# Changing a nanobody's interface with a Streptosporangiales peptidase-domain protein

The target was a peptidase S24/S26A/S26B/S26C domain-containing protein from Streptosporangiales.

Target sequence: MRAVEVTGESMLPALRPGDWLLVRSGARIVPGSVVVARHPHRDLLIVKRAVRHEADGWWLESDNQRAAGRQDSWDFGAVPDALIVGRVVLRYWPKPSLRLGPP

Starting nanobody: EVQLVESGGRLVRTGGSLRLSCAASGRSISTYAMGWFRQAPGKEREVVAAINPDGSDAWHADFVKGRFTISRDNAKNTVYLQMNSLKPEDTAVYYCAAISPRPSLDDDGVYWGQGTQVTVSS

Co-folded model of the target and the binder:
């Protein structure tokens, strides 16, 4: 398991900049999971919601489509399984929660 | 570096109660979020409960809500899990974890205990 900080607004309102997430590598991903992945074209990590598994990877979407500079699978297509870092299992800071919207 | 040692796991009958302890050493846990996790054979490790550094806010998984309570005593550098109304499905190894909210000085930001076995017989 590893800790990851949320740095953008693409997962509002469920996750806010400054939230800290506990991420399990190798975890089973299902539709609705929040995942951390490597961006397909840039050297950075992204936090997105897994929507569906396709032949070439997971279709990932931002919860907040109005976030400035957001990119998800609408921009770069399905994300290969090899780029998935893990499933978010808990927001532990500023307070613990597993309710990672949407309801 | 923080070191965690769980204790209190044992065999208990369905409907029984058990209190797990997690003693920390090496550093104060007062700045760490703390959690209890469990892993049954053939299953993924899952979060059971978590508590913020000063103990003012705690979260419990739905499958234990109303039955288990996480607490902490920062003066004793210790975290607890009170387990009531135990069911056979609660049988697992229970792990304590210390999670740094600001891991810039820590490698992973997460420290694990070795685990304590809880077995609930029918």

The site on the target ran across strands carrying Trp20, Leu22, Leu90, Tyr92 and Trp93, along with the basic Arg24 and Arg87. It also took in the N-terminus and the loop from Pro94 to Leu98. The starting nanobody met this surface with CDR2, CDR3 and part of its framework. Numbering is sequential along each chain and follows no antibody scheme.

All structures and outcomes were computed rather than measured, with each change judged in silico by a model's score for the interface.

## 1. Arg102Lys

Arg102Lys, in CDR3, scored about the same as the starting design, which remained the running best. The arginine had no stable partner, whereas the lysine lay against target Trp20. A lysine's methylene groups can rest on an aromatic ring, but here that brought no evident benefit.

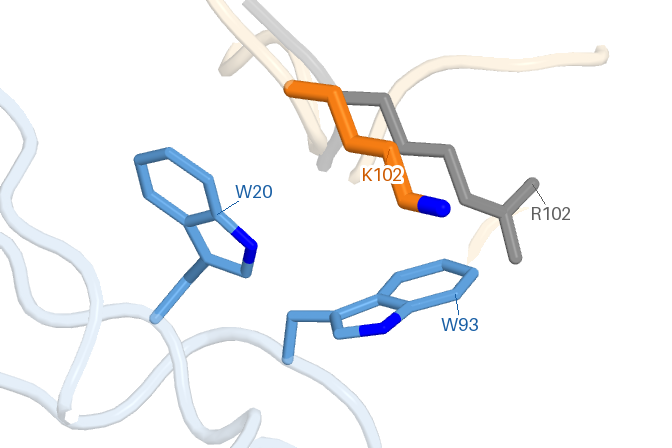
Arg102Lys with target Trp20 and Trp93, showing the old side chain in gray, the new one in orange and target residues in blue. Dashes in these pictures mark polar contacts in a single prediction; the description keeps to bonds found in a majority of the models.

## 2. Asp57Gln

The CDR2 change Asp57Gln underperformed in silico. The aspartate had rested against target Lys95 and formed a salt bridge with it; with glutamine, the nanobody could not be placed confidently. A longer, neutral side chain probably suited this basic spot less well.

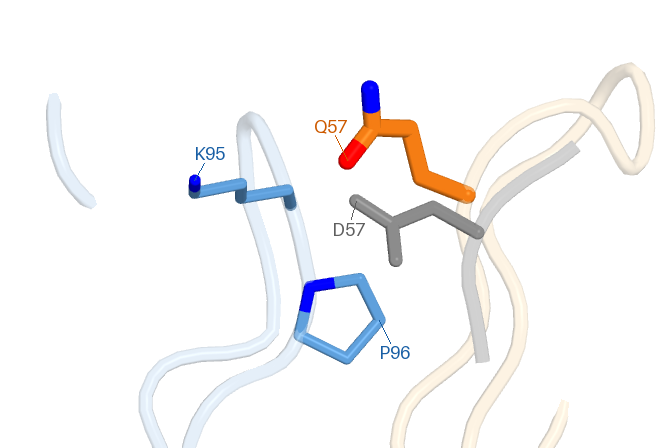
Asp57Gln beside target Lys95 and Pro96.

## 3. Asn52Asp

Asn52Asp, also in CDR2, was inferior by the score. The asparagine had only grazed target Pro94 and Pro96, and the aspartate design gave no reliable binding geometry. Prolines offer nothing to compensate a negative charge, which may have been the difficulty.

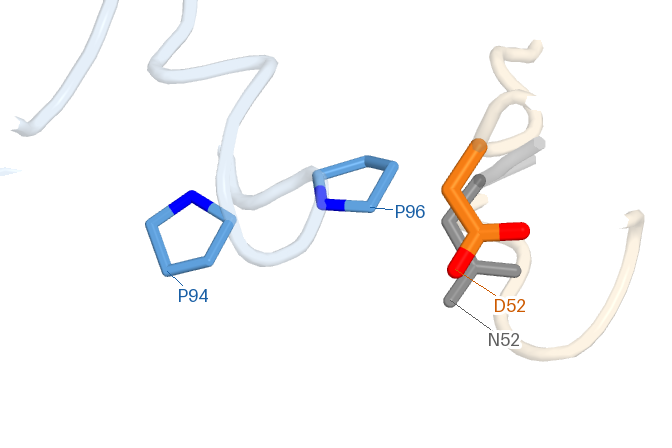
Asn52Asp near target Pro94 and Pro96.

## 4. Val110Ile

With Val110Ile in CDR3, the design was level with the running best, and the change was not kept. The extra carbon turned glancing contacts with target Met1 and Leu22 into steady ones, so there seemed to be room for more hydrocarbon but little reward for it.

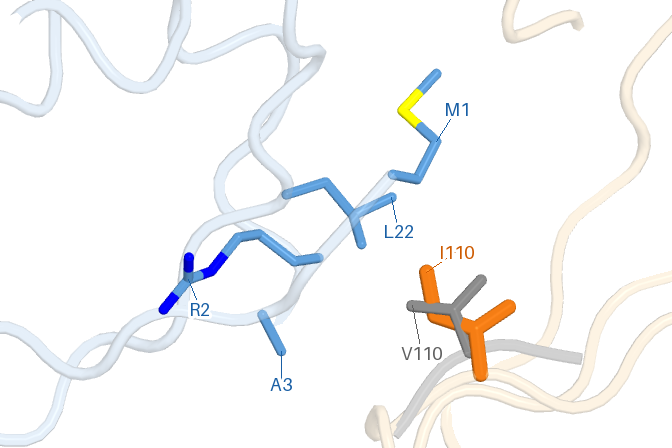
Val110Ile with target Met1, Arg2, Ala3 and Leu22.

## 5. Ile99Leu

Ile99Leu, in CDR3, outperformed the starting design in silico and became the running best. Isoleucine had contacted target Tyr92; leucine kept that contact and also reached Leu22. Moving the branch one carbon outward probably fitted this hydrophobic patch better. The gain came despite the loss of the salt bridge between binder Asp57 and target Lys95.

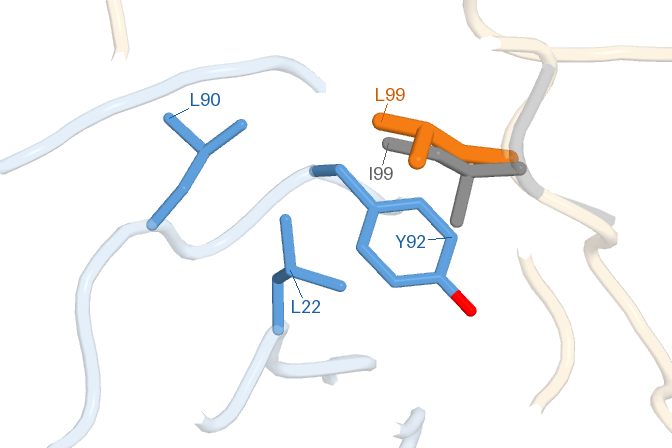
Ile99Leu among target Leu22, Leu90 and Tyr92.

## 6. Pro53Lys

Pro53Lys, in CDR2, made no real difference to the score and was set aside. Lysine leaned on target Trp93 as proline had, presumably through its aliphatic stem. Elsewhere, binder Val110 gained contact with target Leu22.

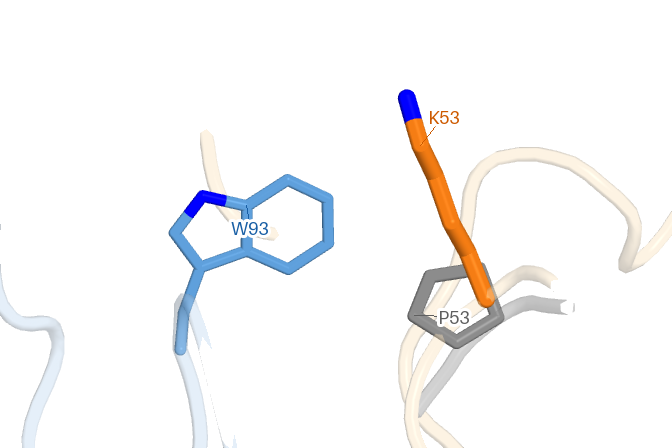
Pro53Lys next to target Trp93.

## 7. Ser100Thr

The CDR3 change Ser100Thr scored on a par with the running best and was not adopted. Both residues hydrogen-bonded to target Tyr92 through their backbone, an interaction that the added methyl group left in place.

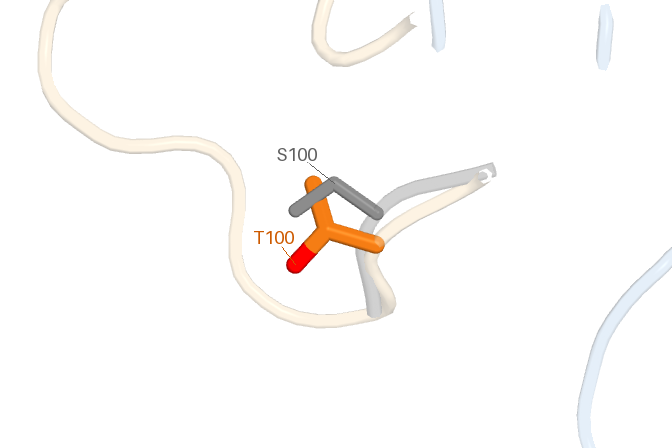
Ser100Thr, with no target residue near enough to be drawn.

## 8. Pro103Ile

Pro103Ile, in CDR3, was neutral in silico, so the running best stood. Proline had sat against target Trp20, while isoleucine found no lasting partner. Binder Pro101 settled against Trp20 instead, perhaps compensating, although binder Leu99 lost touch with target Leu22.

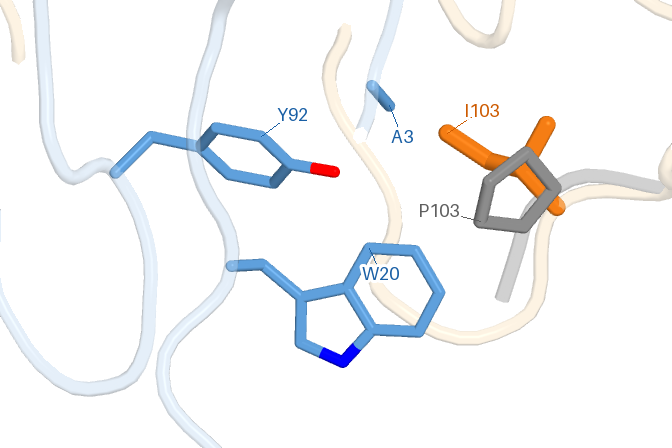
Pro103Ile with target Ala3, Trp20 and Tyr92.

## 9. Asp108Glu

Asp108Glu, further along CDR3, left the score about where it was and was not carried forward. Glutamate preserved the main-chain hydrogen bond to target Ala3 but gave up the contact with Arg2. The salt bridge from binder Asp57 to target Lys95 returned, with no net advantage.

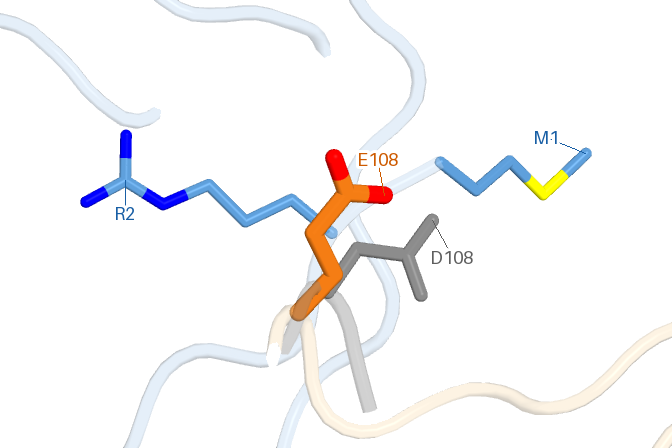
Asp108Glu near target Met1 and Arg2.

## 10. Asp107Pro

Asp107Pro, in CDR3, was superior by the score and joined Leu99 in the running best. The aspartate had made no persistent contact. Proline formed a backbone-to-backbone hydrogen bond with target Ala3, replacing the one from binder Asp108.

Other loop contacts changed too. Binder Pro103 met target Val4 and binder Ser104 hydrogen-bonded to target Glu5, while binder Pro101 lost its backbone bond to target Trp20 and its contact with Trp93. Proline restricts backbone rotation, so it may have favored a loop shape that lay well along the target's N-terminal segment.

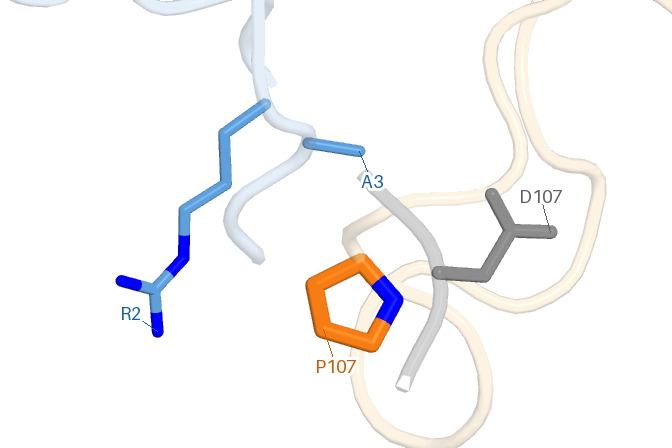
Asp107Pro with target Arg2 and Ala3, the old binder superposed on the new pose.

## 11. Val110Lys

Val110Lys underperformed the running best in silico. Valine had touched target Leu22, but lysine held no steady contact, and the nanobody shifted. Binder Glu44 lost its salt bridge to target Arg87 and its hydrogen bond to the Arg28 backbone, and binder Ala33 left target Tyr92. Recovering the Asp57 bridge to target Lys95 and the Pro101 contact with target Trp93 did not compensate. Since isoleucine had been tolerated, this position appeared to prefer a nonpolar residue.

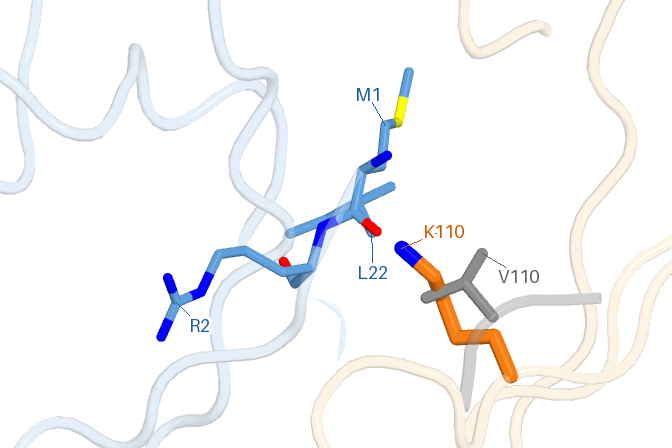
Val110Lys with target Met1, Arg2 and Leu22.

## 12. Pro53Leu

The design carrying Pro53Leu in CDR2 was inferior by the score. Leucine still met target Trp93, and the only loss was between binder Pro103 and target Val4. Lysine had been tolerated here on an earlier running best, so size alone was an unlikely cause, and the contacts offered no clear explanation.

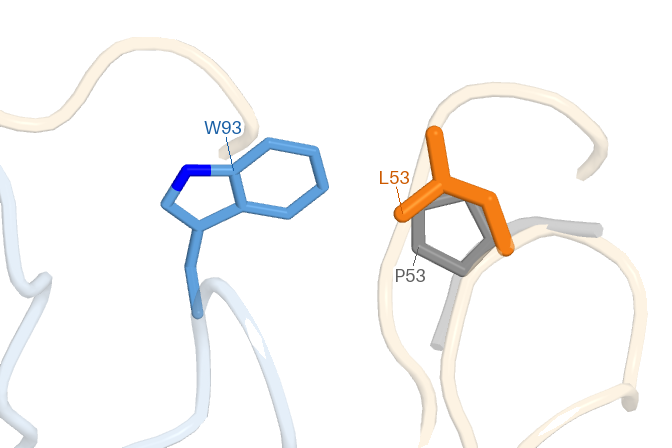
Pro53Leu beside target Trp93.

## 13. Ser100Phe

In silico, Ser100Phe in CDR3 underperformed. The backbone bond to target Tyr92 survived, and binder Pro101 regained target Trp93. However, binder Ala33, Glu44 and Val47 lost their respective contacts with target Tyr92, the Arg28 backbone and Leu90. A phenyl ring, unlike the small threonine, probably disturbed how the rest of the nanobody sat.

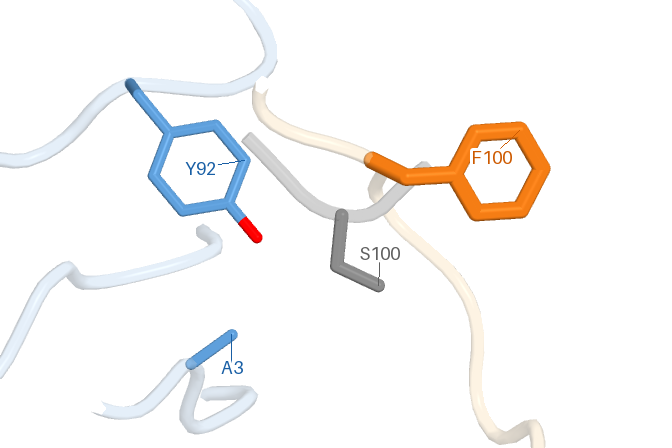
Ser100Phe with target Ala3 and Tyr92.

## 14. Trp59Gln

Trp59Gln, in CDR2, outperformed the running best in silico and was kept alongside Leu99 and Pro107. Tryptophan had covered target Leu90, Pro96, Ser97 and Leu98, whereas glutamine touched only Pro96. In the framework, though, Val47 now reached target Val89 and Leu98, and Arg45 reached target Met1.

Removing the bulky indole may have let the framework settle closer. CDR3 meanwhile gave up its recently acquired interactions with target Ala3, Val4 and Glu5, which suggested that they were dispensable in this arrangement.

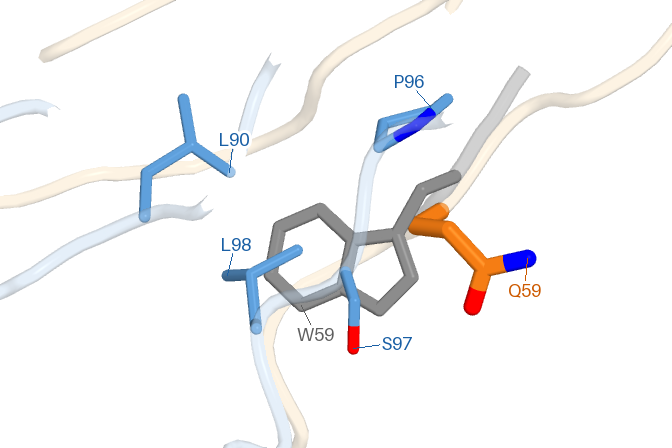
Trp59Gln with target Leu90, Pro96, Ser97 and Leu98.

## 15. Ala50Tyr

Ala50Tyr, in CDR2, was far inferior by the score. The alanine methyl had nestled against target Leu90, and with tyrosine the complex could no longer be predicted with confidence. Most likely there was no room for an aromatic ring.

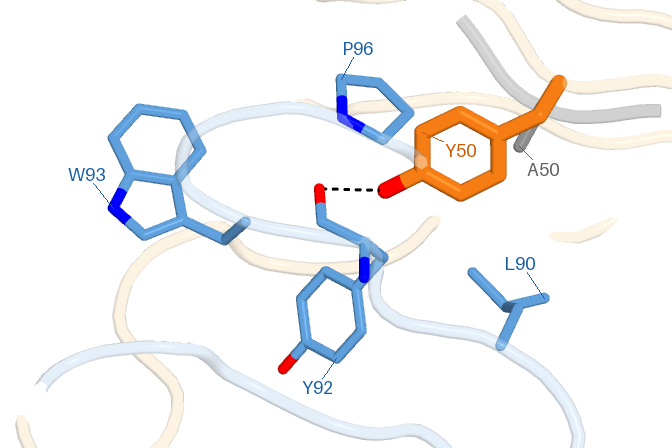
Ala50Tyr among target Leu90, Tyr92, Trp93 and Pro96.

## 16. Arg102Tyr

Arg102Tyr, in CDR3, proved superior by the score and entered the running best. Arginine still had no stable partner, and tyrosine merely brushed target Trp93, so the contacts did little to explain the gain. Given that lysine had been neutral, an uncharged aromatic residue may simply have suited the surroundings better than a flexible cation.

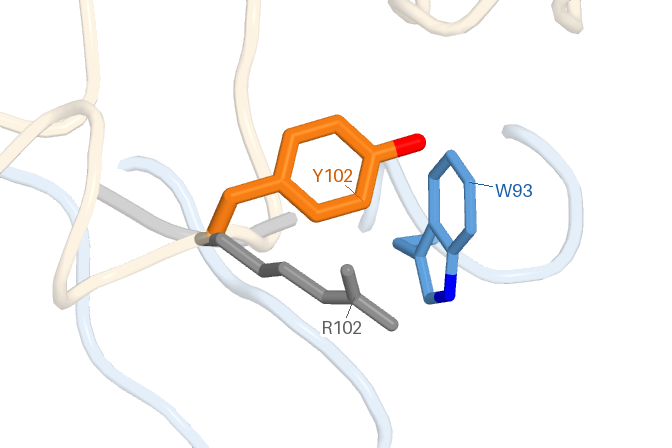
Arg102Tyr near target Trp93.

## 17. Asp57Gly

With Asp57Gly in CDR2, the design underperformed in silico. Aspartate had lain against target Lys95 and Pro96, while glycine scarcely reached Pro96. Binder Ala50 and Asn52 picked up Pro96, and binder Glu44 met target Ala27, without making up the difference. Together with the glutamine result, this suggested a preference for a short acidic side chain near Lys95, even without a steady salt bridge.

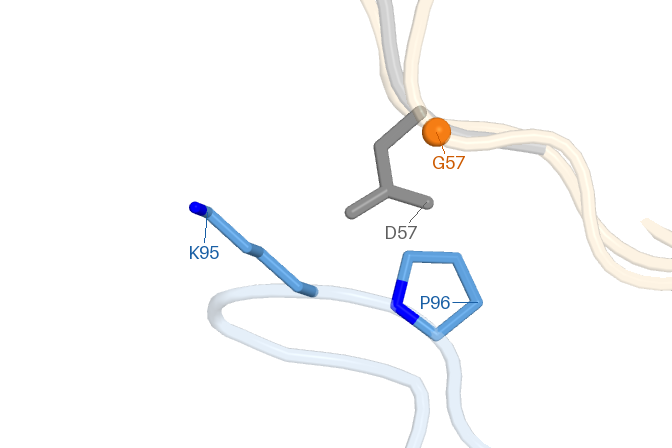
Asp57Gly beside target Lys95 and Pro96.

## 18. Leu99Phe

Leu99Phe, in CDR3, underperformed by a wide margin in silico. Phenylalanine retained target Leu22 and Tyr92 and added Leu90, while binder Asp57 lost target Lys95. The contacts alone did not account for so large a drop, but a rigid ring may have crowded a space that accepted isoleucine and suited leucine.

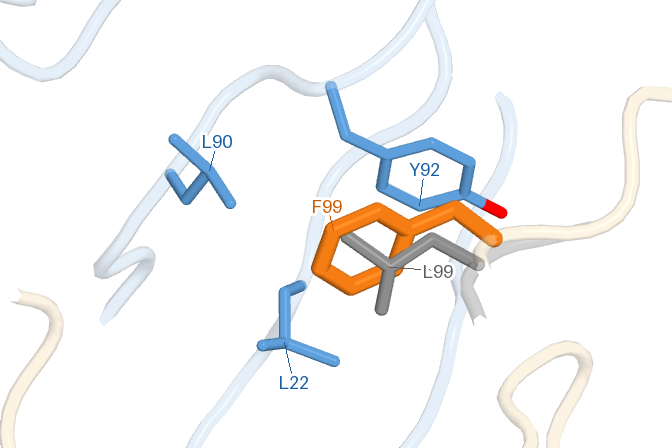
Leu99Phe among target Leu22, Leu90 and Tyr92.

## 19. Ala33Val

The CDR1 change Ala33Val was inferior by the score. Valine touched target Tyr92 as alanine had, and binder Glu44 gained target Ala27. But binder Arg45 lost both its contact with target Met1 and its backbone bond to Arg24, and binder Asp57 parted from target Lys95. The added bulk may have propped the surfaces apart.

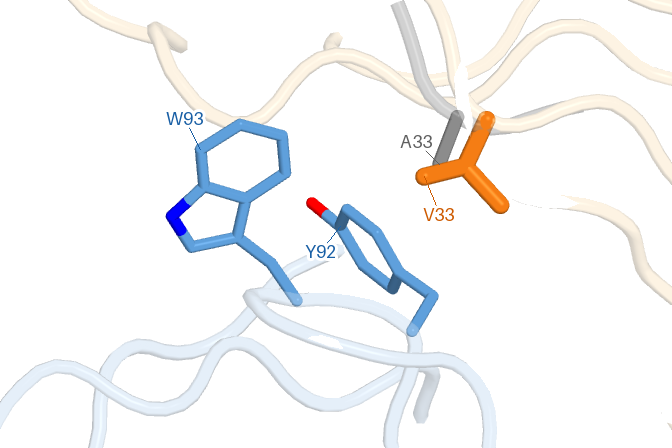
Ala33Val with target Tyr92 and Trp93.

## The final design and what the target wanted

The overall best was design 16, which combined Ile99Leu, Asp107Pro, Trp59Gln and Arg102Tyr. It was far superior to the starting nanobody by the score, and its interface was predicted with confidence.

Final sequence: EVQLVESGGRLVRTGGSLRLSCAASGRSISTYAMGWFRQAPGKEREVVAAINPDGSDAQHADFVKGRFTISRDNAKNTVYLQMNSLKPEDTAVYYCAALSPYPSLDPDGVYWGQGTQVTVSS

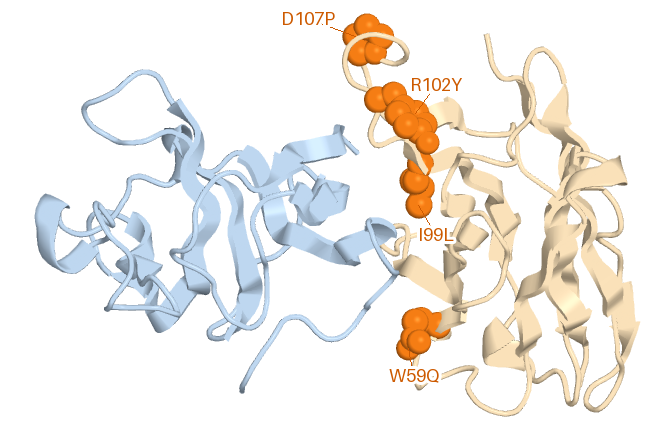
The whole final complex, with the target in pale blue, the binder in pale orange and side chains that differ from the start as orange spheres.

The predictions favored a binder that used its framework as well as its loops. Binder Phe37 and Trp112 covered target Met1, with Phe37 also reaching Leu22, and binder Val47 lay against target Val89, Leu90 and Leu98. The acidic Glu44 paired with target Arg24 and Arg87, and the backbone of binder Arg45 also bonded to Arg24. These positions were never varied, so their importance was inferred from contacts alone.

In CDR3, the predictions favored leucine at 99 against target Leu22 and Tyr92, a small residue at 100 with its backbone bonded to Tyr92, tyrosine at 102, proline at 107 and an aliphatic residue at 110. Binder Pro53, Pro101 and Pro103 together covered target Trp20 and Trp93, although lysine at 53 and isoleucine at 103 were tolerated. Facing the target's Lys95 and Pro96, aspartate was preferred at 57, and glutamine over tryptophan at 59.

The predictions argued against extra bulk at binder positions 33 and 50, phenylalanine at 99 or 100, aspartate at 52, leucine at 53 and lysine at 110. Across the run, a side chain's own contacts seemed to matter less than whether it let the framework and loops sit on the target together.